# A nanobody against cytochrome c6

The starting design was a 125-residue nanobody that rested its CDR3, its CDR2 and part of its framework against cytochrome c6 from Methylotuvimicrobium. Every structure and binding effect here is a computed, presumably reasonable guess, and none was measured.

Target sequence: MSKSLKIALFSALSLTAVGVAQANDVFNKNCVACHAGGKNVMNPDKTLSSESLEKNGVNSLDAIKKLVSEGKSPMPGFASTLSKEEIESVSAYVLEQAKKGW

Starting binder: QVQLQESGGGLVQAGGSLRLSCAASGRTVSDLNMGWFRKAPGKEREFVAAILPPNGMIYYADSVKGRFAFSRDNAKNTVYLQMNSLKPEDTAVYYCVAWLVVTAGENVLEIELYWGQGTQVTVSS

In silico complex, binder last:
């Protein structure tokens, strides 16, 4: 009886609380108009799906951070408008969502 | 539910200027993501410019930055694309586009896109 209560509640809450809430705020303010659901309104062939990220060579945290920082037309660079911590947070969010299938 | 009507296309010589208009109905332009795309023969459709609410941030493709200016007239429910220093490479059918992010609760379900019929711009050398 005691084992099922401890394991299920503790493990689920710890993993979901930390990364998702902060990354969602940056994404919702800066990215969602074009990238809602992992899509790409301005370039429909280059989505944020795992398959598309891998095909385009941006399937790592460092590659996504570089892309968000520098931009790639028509996507603007965010180095002057977001902090390094915000760029890392949203880049981790994109990579995590791509692994989940959005 | 959103209808878009472009106008202002035509033939212009290289170095010339043209202003495209896009009148919207069904929704207020200040509530829409609005943009311009273009399609040249034998090429894929490409992004030109967009304005995104609520901040009214304006985005340009690198190929048109500094030459094209996007503006919005809320009273006329119309957006404009002022095209200056036109080049033969700017020859295309220009489409006004509007889109919305559709959500259910916290989940993003889809992006709804609405396209105009297009207006031809031809830049002669």
């Amino acid at each position: 009886m005691s084992k099922s209560l401890k394991i299920a509640l503790f493990s689920a809450l710890s993993l979901t609380a930390v990364g998702v809430a902060q990354a969602n705020d940056v994404f919702n303010k800066n990215c969602v108009a074009c990238h809602a659901g992992g899509k790409n309104v301005m370039n429909p062939d280059k989505t944020l799906s795992s398959e598309s990220l891998e095909k385009n060579g941006v399937n790592s945290l460092d590659a996504i951070k570089k892309l968000v920082s520098e931009g790639k037309s028509p996507m603007p660079g965010f180095a002057s408008t977001l902090s390094k911590e915000e760029i890392e947070s949203v880049s981790a969010y994109v990579l995590e969502q791509a692994k989940k299938g959005w | 539910q959103v209808q878009l009507q472009e106008s202002g296309g035509g033939l212009v010589q290289a170095g010339g200027s043209l202003r495209l208009s896009c009148a919207a109905s069904g929704r207020t332009v200040s509530d829409l993501n609005m943009g311009w795309f273009r399609k040249a023969p034998g090429k894929e459709r490409e992004f030109v410019a967009a304005i995104l609410p609520p901040n009214g941030m304006i985005y340009y493709a690198d190929s048109v930055k500094g030459r094209f200016a996007f503006s919005r007239d809320n009273a006329k429910n119309t957006v404009y694309l002022q095209m200056n220093s036109l080049k033969p490479e700017d020859t295309a059918v220009y489409y006004c586009v509007a889109w919305l992010v559709v959500t259910a609760g916290e989940n993003v379900l889809e992006i709804e896109l609405y396209w105009g019929q297009g207006t031809q711009v031809t830049v002669s050398s």

Numbering runs sequentially along each chain, without an antibody scheme. In CDR3, Trp99 hydrogen-bonded to the backbone of target Ala33 and touched target Val41, while Val101, Val108 and Ile111 gathered around target Ala36. In CDR2, Leu52 met target Ala33 and Tyr59 met target Pro76. Framework Phe47 lay against target Met42 and Pro74, and framework Glu44 sat near the like-charged target Asp45.

Each mutant was built on, and compared with, the best design so far, called the parent.

## 1. I111L/L113K

In CDR3, Ile111 touched target Ala36 and Val41, while Leu113 had no lasting contact. Carrying I111L/L113K, the binder formed a predicted interaction that roughly matched the parent's, so the parent stayed. Leu111 kept the same partners and Lys113 found none, suggesting that the site tolerated either aliphatic shape.

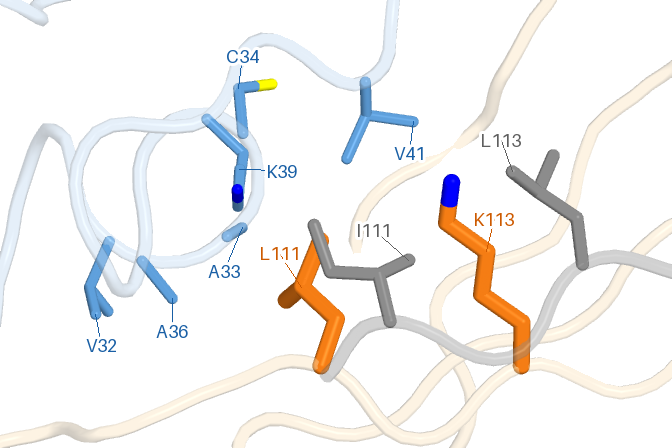
I111L/L113K near target Ala36 and Val41, with old side chains gray, new ones orange and target residues blue. Here and below, any dashes link polar atoms that lie close in one sampled model; the description keeps to bonds found in a majority of the models.

## 2. G56N/L109F

Neither Gly56 in CDR2 nor Leu109 in CDR3 consistently reached the target. With G56N/L109F in place, predicted binding rose, and this mutant became the parent. Phe109 leaned on target Val32 and made a backbone-to-backbone hydrogen bond with target Gly37, while Asn56 stayed free. Binder Asn107 reached target Ala21, and Val101 and Val108 left target Ala36. The contacts at 109 offered a plausible explanation, but neither substitution was tested alone.

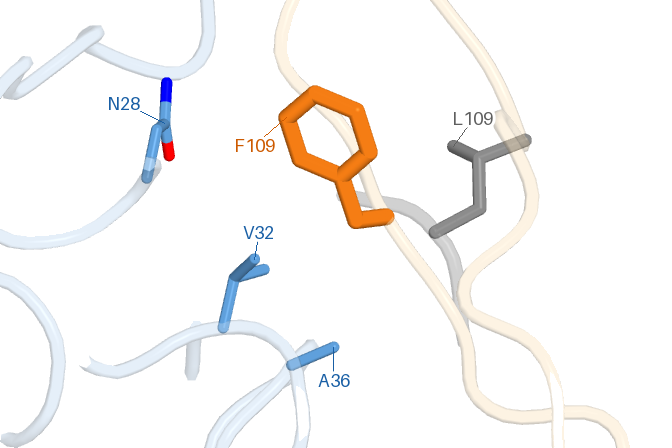
L109F near target Asn28, Val32 and Ala36, with the old binder overlaid on the new pose.

## 3. Y59W

Tyr59 in CDR2 now lay against target Met42 and Pro76. Introducing Y59W sharply decreased predicted affinity. Trp59 kept target Pro76 and hydrogen-bonded to the backbone of target Pro74, but gave up target Met42, which Trp99 now touched. Binder Asp62 lost a hydrogen bond to target Ser73, and Asn107 left target Ala21. The bulkier ring probably fitted less well and disturbed its neighbours.

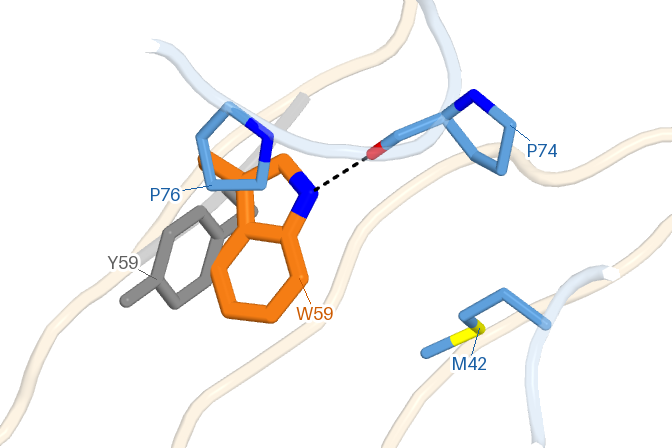
Y59W near target Met42, Pro74 and Pro76, with the old binder overlaid on the new pose.

## 4. V101A/N107H

In CDR3, Val101 touched target Val32 and Ala33, and Asn107 touched target Ala21 and Ala23. With V101A/N107H, the model suggested that the binder plausibly bound worse. Ala101 retained only target Val32, and His107 settled on nothing. Lost packing at either position could have been responsible.

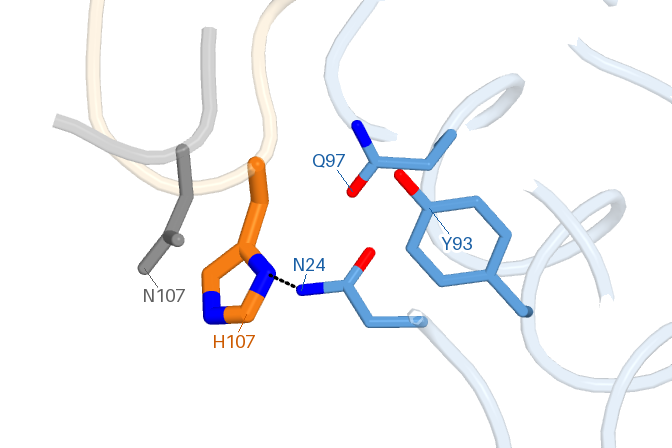
N107H with target Asn24, Tyr93 and Gln97, the old binder overlaid on the new pose.

## 5. Y59K/F109Q

Tyr59 rested on target Met42 and Pro76, and Phe109 met target Val32 and Gly37. Predicted binding by the Y59K/F109Q mutant trailed the parent's by a wide margin. Lys59 touched only target Pro74. Gln109 kept the backbone bond to target Gly37 but lost target Val32, while Val101 regained target Ala36. Flexible polar side chains probably covered these nonpolar patches poorly, though the two effects could not be separated.

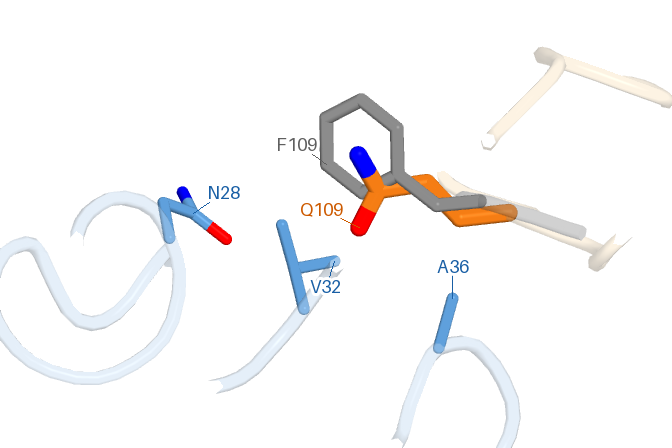
F109Q near target Asn28, Val32 and Ala36.

## 6. A50P

Ala50 in CDR2 only grazed target Met42. The A50P mutant's affinity was estimated to be lower than the parent's. Pro50 grazed the same residue, but binder Tyr59 lost target Met42, Asp62 lost target Ser73, and Asn107 lost target Ala21. Proline restricts the backbone and lacks an amide hydrogen, so it may have distorted the strand supporting CDR2.

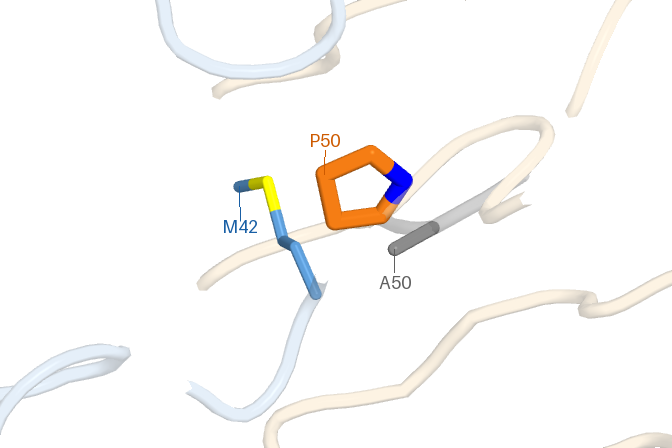
A50P beside target Met42.

## 7. I111F

Ile111 in CDR3 still touched target Ala36 and Val41. Carrying I111F, the binder formed a stronger predicted interaction than the parent and replaced it. Phe111 kept both partners and added target Ala33, Cys34, His35 and Lys39. Binder Val101 also reached target Ala36, and Phe109 reached target Asn28. The nonpolar ring probably filled this hollow between helix and loop more fully than isoleucine had.

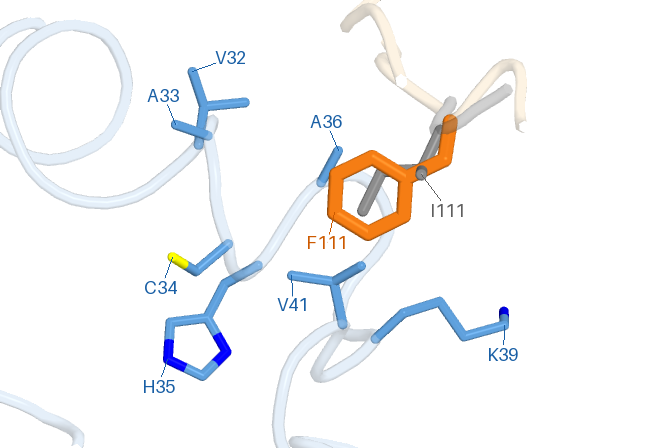
I111F among target Val32 to Ala36, Lys39 and Val41.

## 8. Y59F/F111Y

Tyr59 lay on target Met42 and Pro76, and Phe111 occupied the hollow between target Ala33 and Val41. With Y59F/F111Y in place, predicted binding fell. Phe59 kept its partners and added target Pro74. Tyr111 retained most of its packing and came within hydrogen-bonding reach of the target backbone from Val32 to Ala36. The contacts did not explain the decline, and either the removed or the added hydroxyl could have caused it.

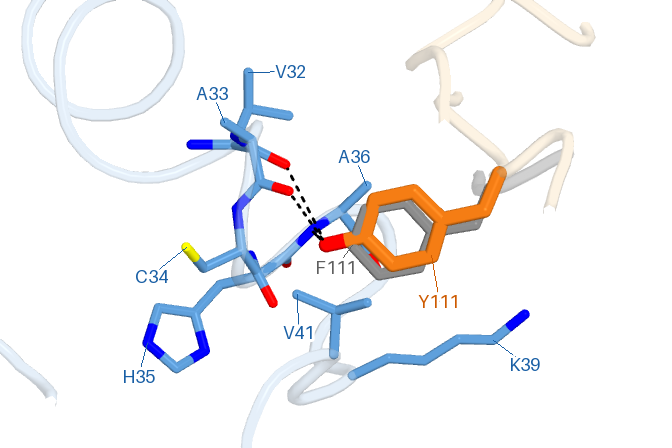
F111Y among target Val32 to Ala36, Lys39 and Val41.

## 9. W99S

Trp99 in CDR3 hydrogen-bonded to the backbone of target Ala33 and rested on target Val41. Introducing W99S greatly decreased predicted affinity. The mutant could not be placed reliably on the target, so its contacts were unknown. Serine presumably lacked both the reach and the nonpolar surface of the indole ring.

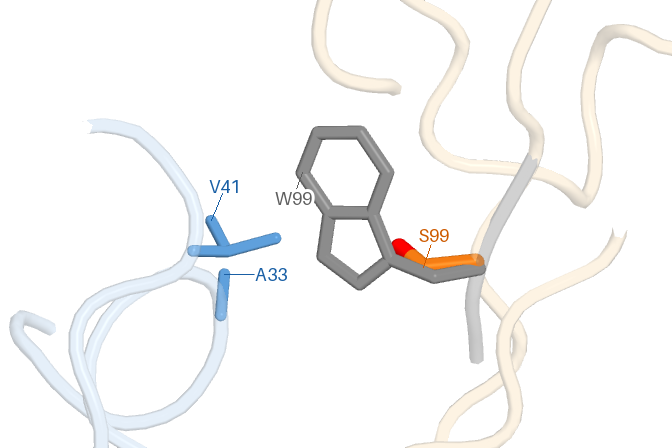
W99S near target Ala33 and Val41, with the mutant overlaid on the earlier design's pose.

## 10. W99Y

W99Y replaced the same tryptophan, with its links to target Ala33 and Val41, by another aromatic hydrogen-bond donor. By the model's estimate, the binder plausibly bound far worse. Again no trustworthy arrangement emerged. With serine and tyrosine both falling short, the site seemed to need the indole's particular shape and the placement of its NH.

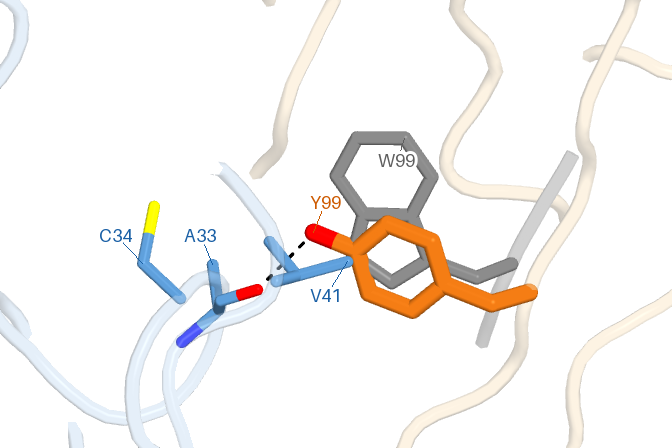
W99Y near target Ala33, Cys34 and Val41.

## 11. E106P/F111L

In CDR3, Glu106 brushed target Ala21, and Phe111 filled its hollow beside target Ala36 and Val41. Predicted binding by the E106P/F111L mutant resembled that of the parent, which was retained. Pro106 brushed target Val20 and Ala21, and Leu111 touched only target Ala36 and Val41. Binder Val101 lost target Ala36, and Phe109 lost target Asn28. These losses left the tie unexplained: proline may have compensated by stiffening the loop, or leucine may have sufficed.

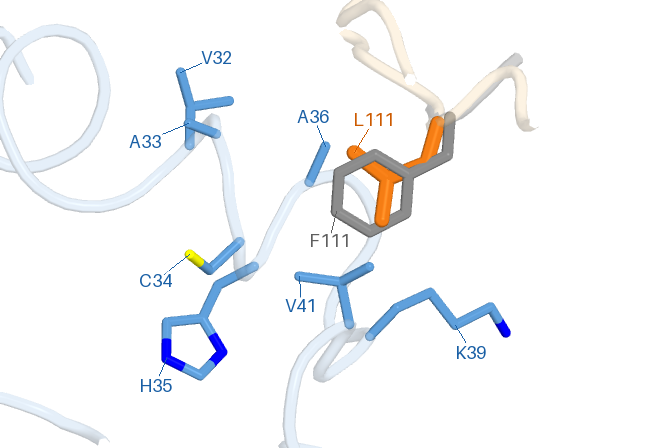
F111L among target Val32 to Ala36, Lys39 and Val41.

## 12. P54F

Pro54 in CDR2 made no persistent contact with the target. The P54F mutant's affinity was estimated to be higher than the parent's, and it was carried forward. Phe54 lay along the target helix at Lys29, Asn30 and Ala33. Binder Leu52 gained target Met42, and Glu44 no longer sat close to target Asp45. The ring probably helped by covering unused helix surface, perhaps aided by reduced charge repulsion.

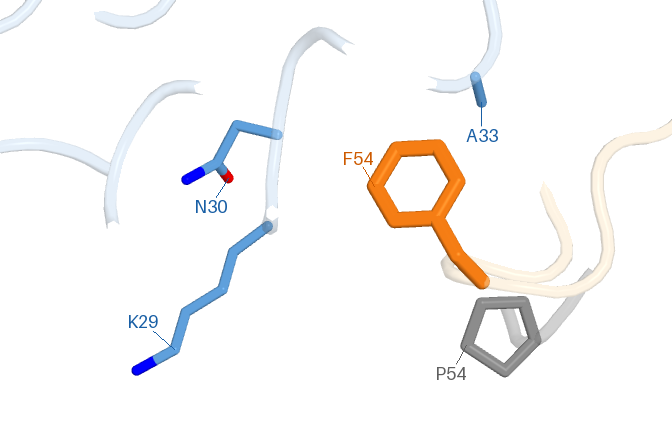
P54F against target Lys29, Asn30 and Ala33.

## 13. Y59Q/F109K

Tyr59 touched target Met42 and Pro76, while Phe109 now met target Asn28, Val32, Ala36 and Gly37. Carrying Y59Q/F109K, the binder formed a much weaker predicted interaction than the parent. Gln59 kept only target Met42, leaving target Pro76 to binder Met57. Lys109 lost target Asn28 but held the other contacts, including the backbone bond. Removing two flat rings probably loosened the fit, with each one's share uncertain.

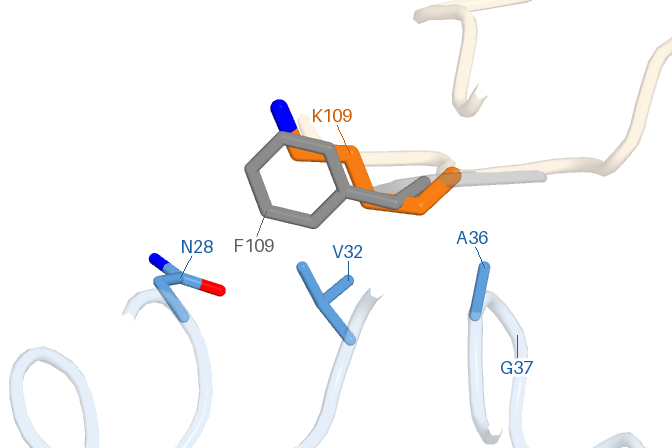
F109K near target Asn28, Val32, Ala36 and Gly37.

## 14. Y59N

Y59N changed only Tyr59, the CDR2 residue bridging target Met42 and Pro76. With it in place, predicted binding fell. Asn59 kept target Met42 and hydrogen-bonded to the backbone of target Pro74. Binder Met57 took over target Pro76, and Glu44 returned to the vicinity of target Asp45. As with tryptophan, a bond to target Pro74 apparently could not make up for losing the bridge.

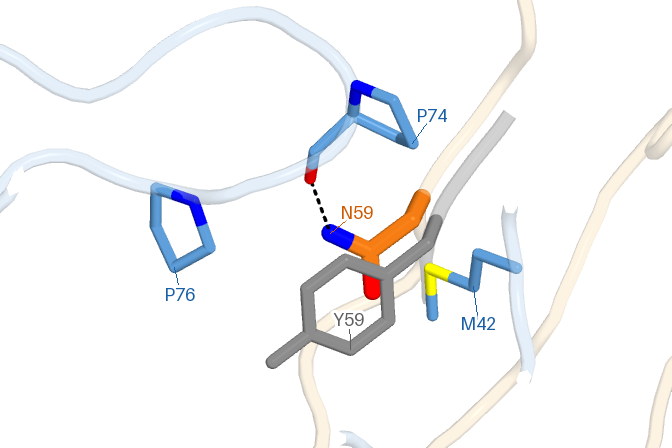
Y59N near target Met42, Pro74 and Pro76.

## 15. Y59A

Y59A trimmed the same side chain, still spanning target Met42 and Pro76, to a methyl group. Introducing it decreased predicted affinity. Ala59 touched only target Met42, which binder Leu52 lost, and Met57 again covered target Pro76. The position seemed to favor a ring of tyrosine's size that could reach both partners.

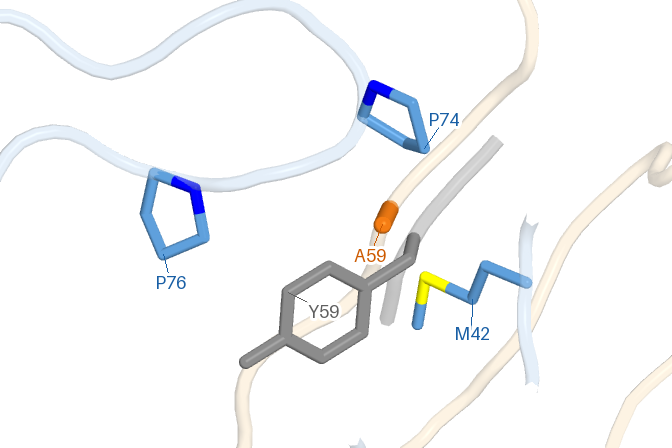
Y59A near target Met42, Pro74 and Pro76.

## 16. F111Y

Phe111 in CDR3 contacted target Ala33 to Ala36, Lys39 and Val41. With F111Y alone, the binder was predicted to bind worse. Tyr111 again offered hydrogen bonds to the target backbone from Val32 to Ala36, and no longer packed with target His35 or Lys39. One hydroxyl cannot satisfy all those partners, and crowding it in or stripping away its water may have cost more than it returned. This substitution could therefore have accounted for the decline in mutant 8, leaving the effect of Y59F unresolved.

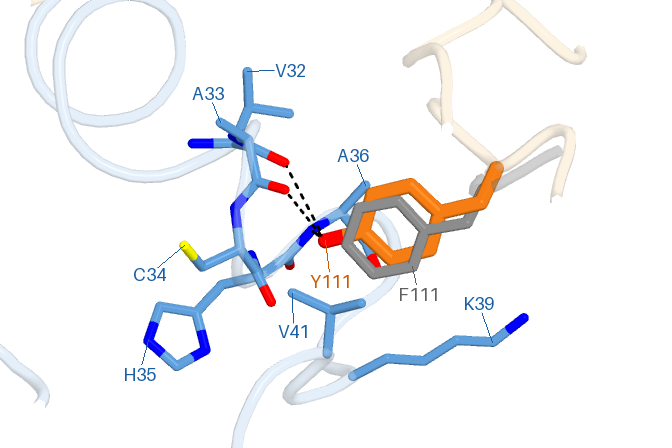
F111Y among target Val32 to Ala36, Lys39 and Val41.

## What this target wants from a binder

The best design was mutant 12, which carried P54F/G56N/L109F/I111F. Its interface was modelled with confidence, and it was predicted to bind far better than the starting design.

Final binder: QVQLQESGGGLVQAGGSLRLSCAASGRTVSDLNMGWFRKAPGKEREFVAAILPFNNMIYYADSVKGRFAFSRDNAKNTVYLQMNSLKPEDTAVYYCVAWLVVTAGENVFEFELYWGQGTQVTVSS

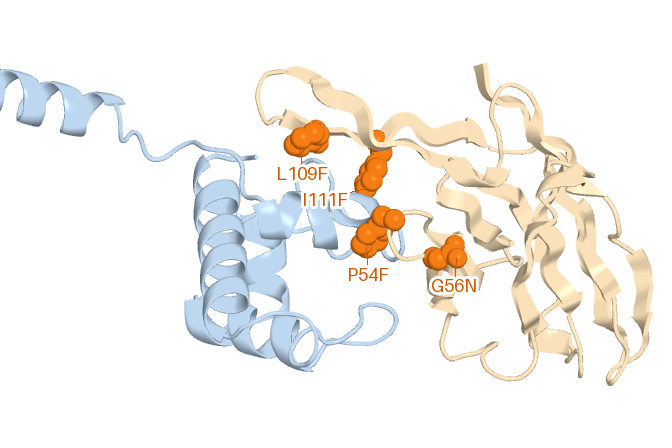
The final complex, with the target pale blue, the binder pale orange and side chains that differ from the start as orange spheres.

The predictions favored nonpolar rings spread over the target's Asn28 to His35 helix and the neighbouring loops. In CDR3, they favored tryptophan at 99, bonded to the backbone of target Ala33, and phenylalanine at 111, although leucine there tied when paired with Pro106. Val101 and Phe109 covered target Val32 and Ala36, but were changed only in pairs, so their individual worth was less certain.

In CDR2, the predictions favored phenylalanine at 54 against the helix, and tyrosine at 59 across target Met42 and Pro76. Binder Leu52 and Phe47 added packing around target Met42, and framework Asp62 and Lys65 hydrogen-bonded to target Ser73.

They disfavored serine or tyrosine at 99, proline at 50, a hydroxyl on the ring at 111, and bulkier, smaller or flexible polar replacements at 59. Throughout, well-fitted packing was a better guide to predicted affinity than added side-chain hydrogen bonds.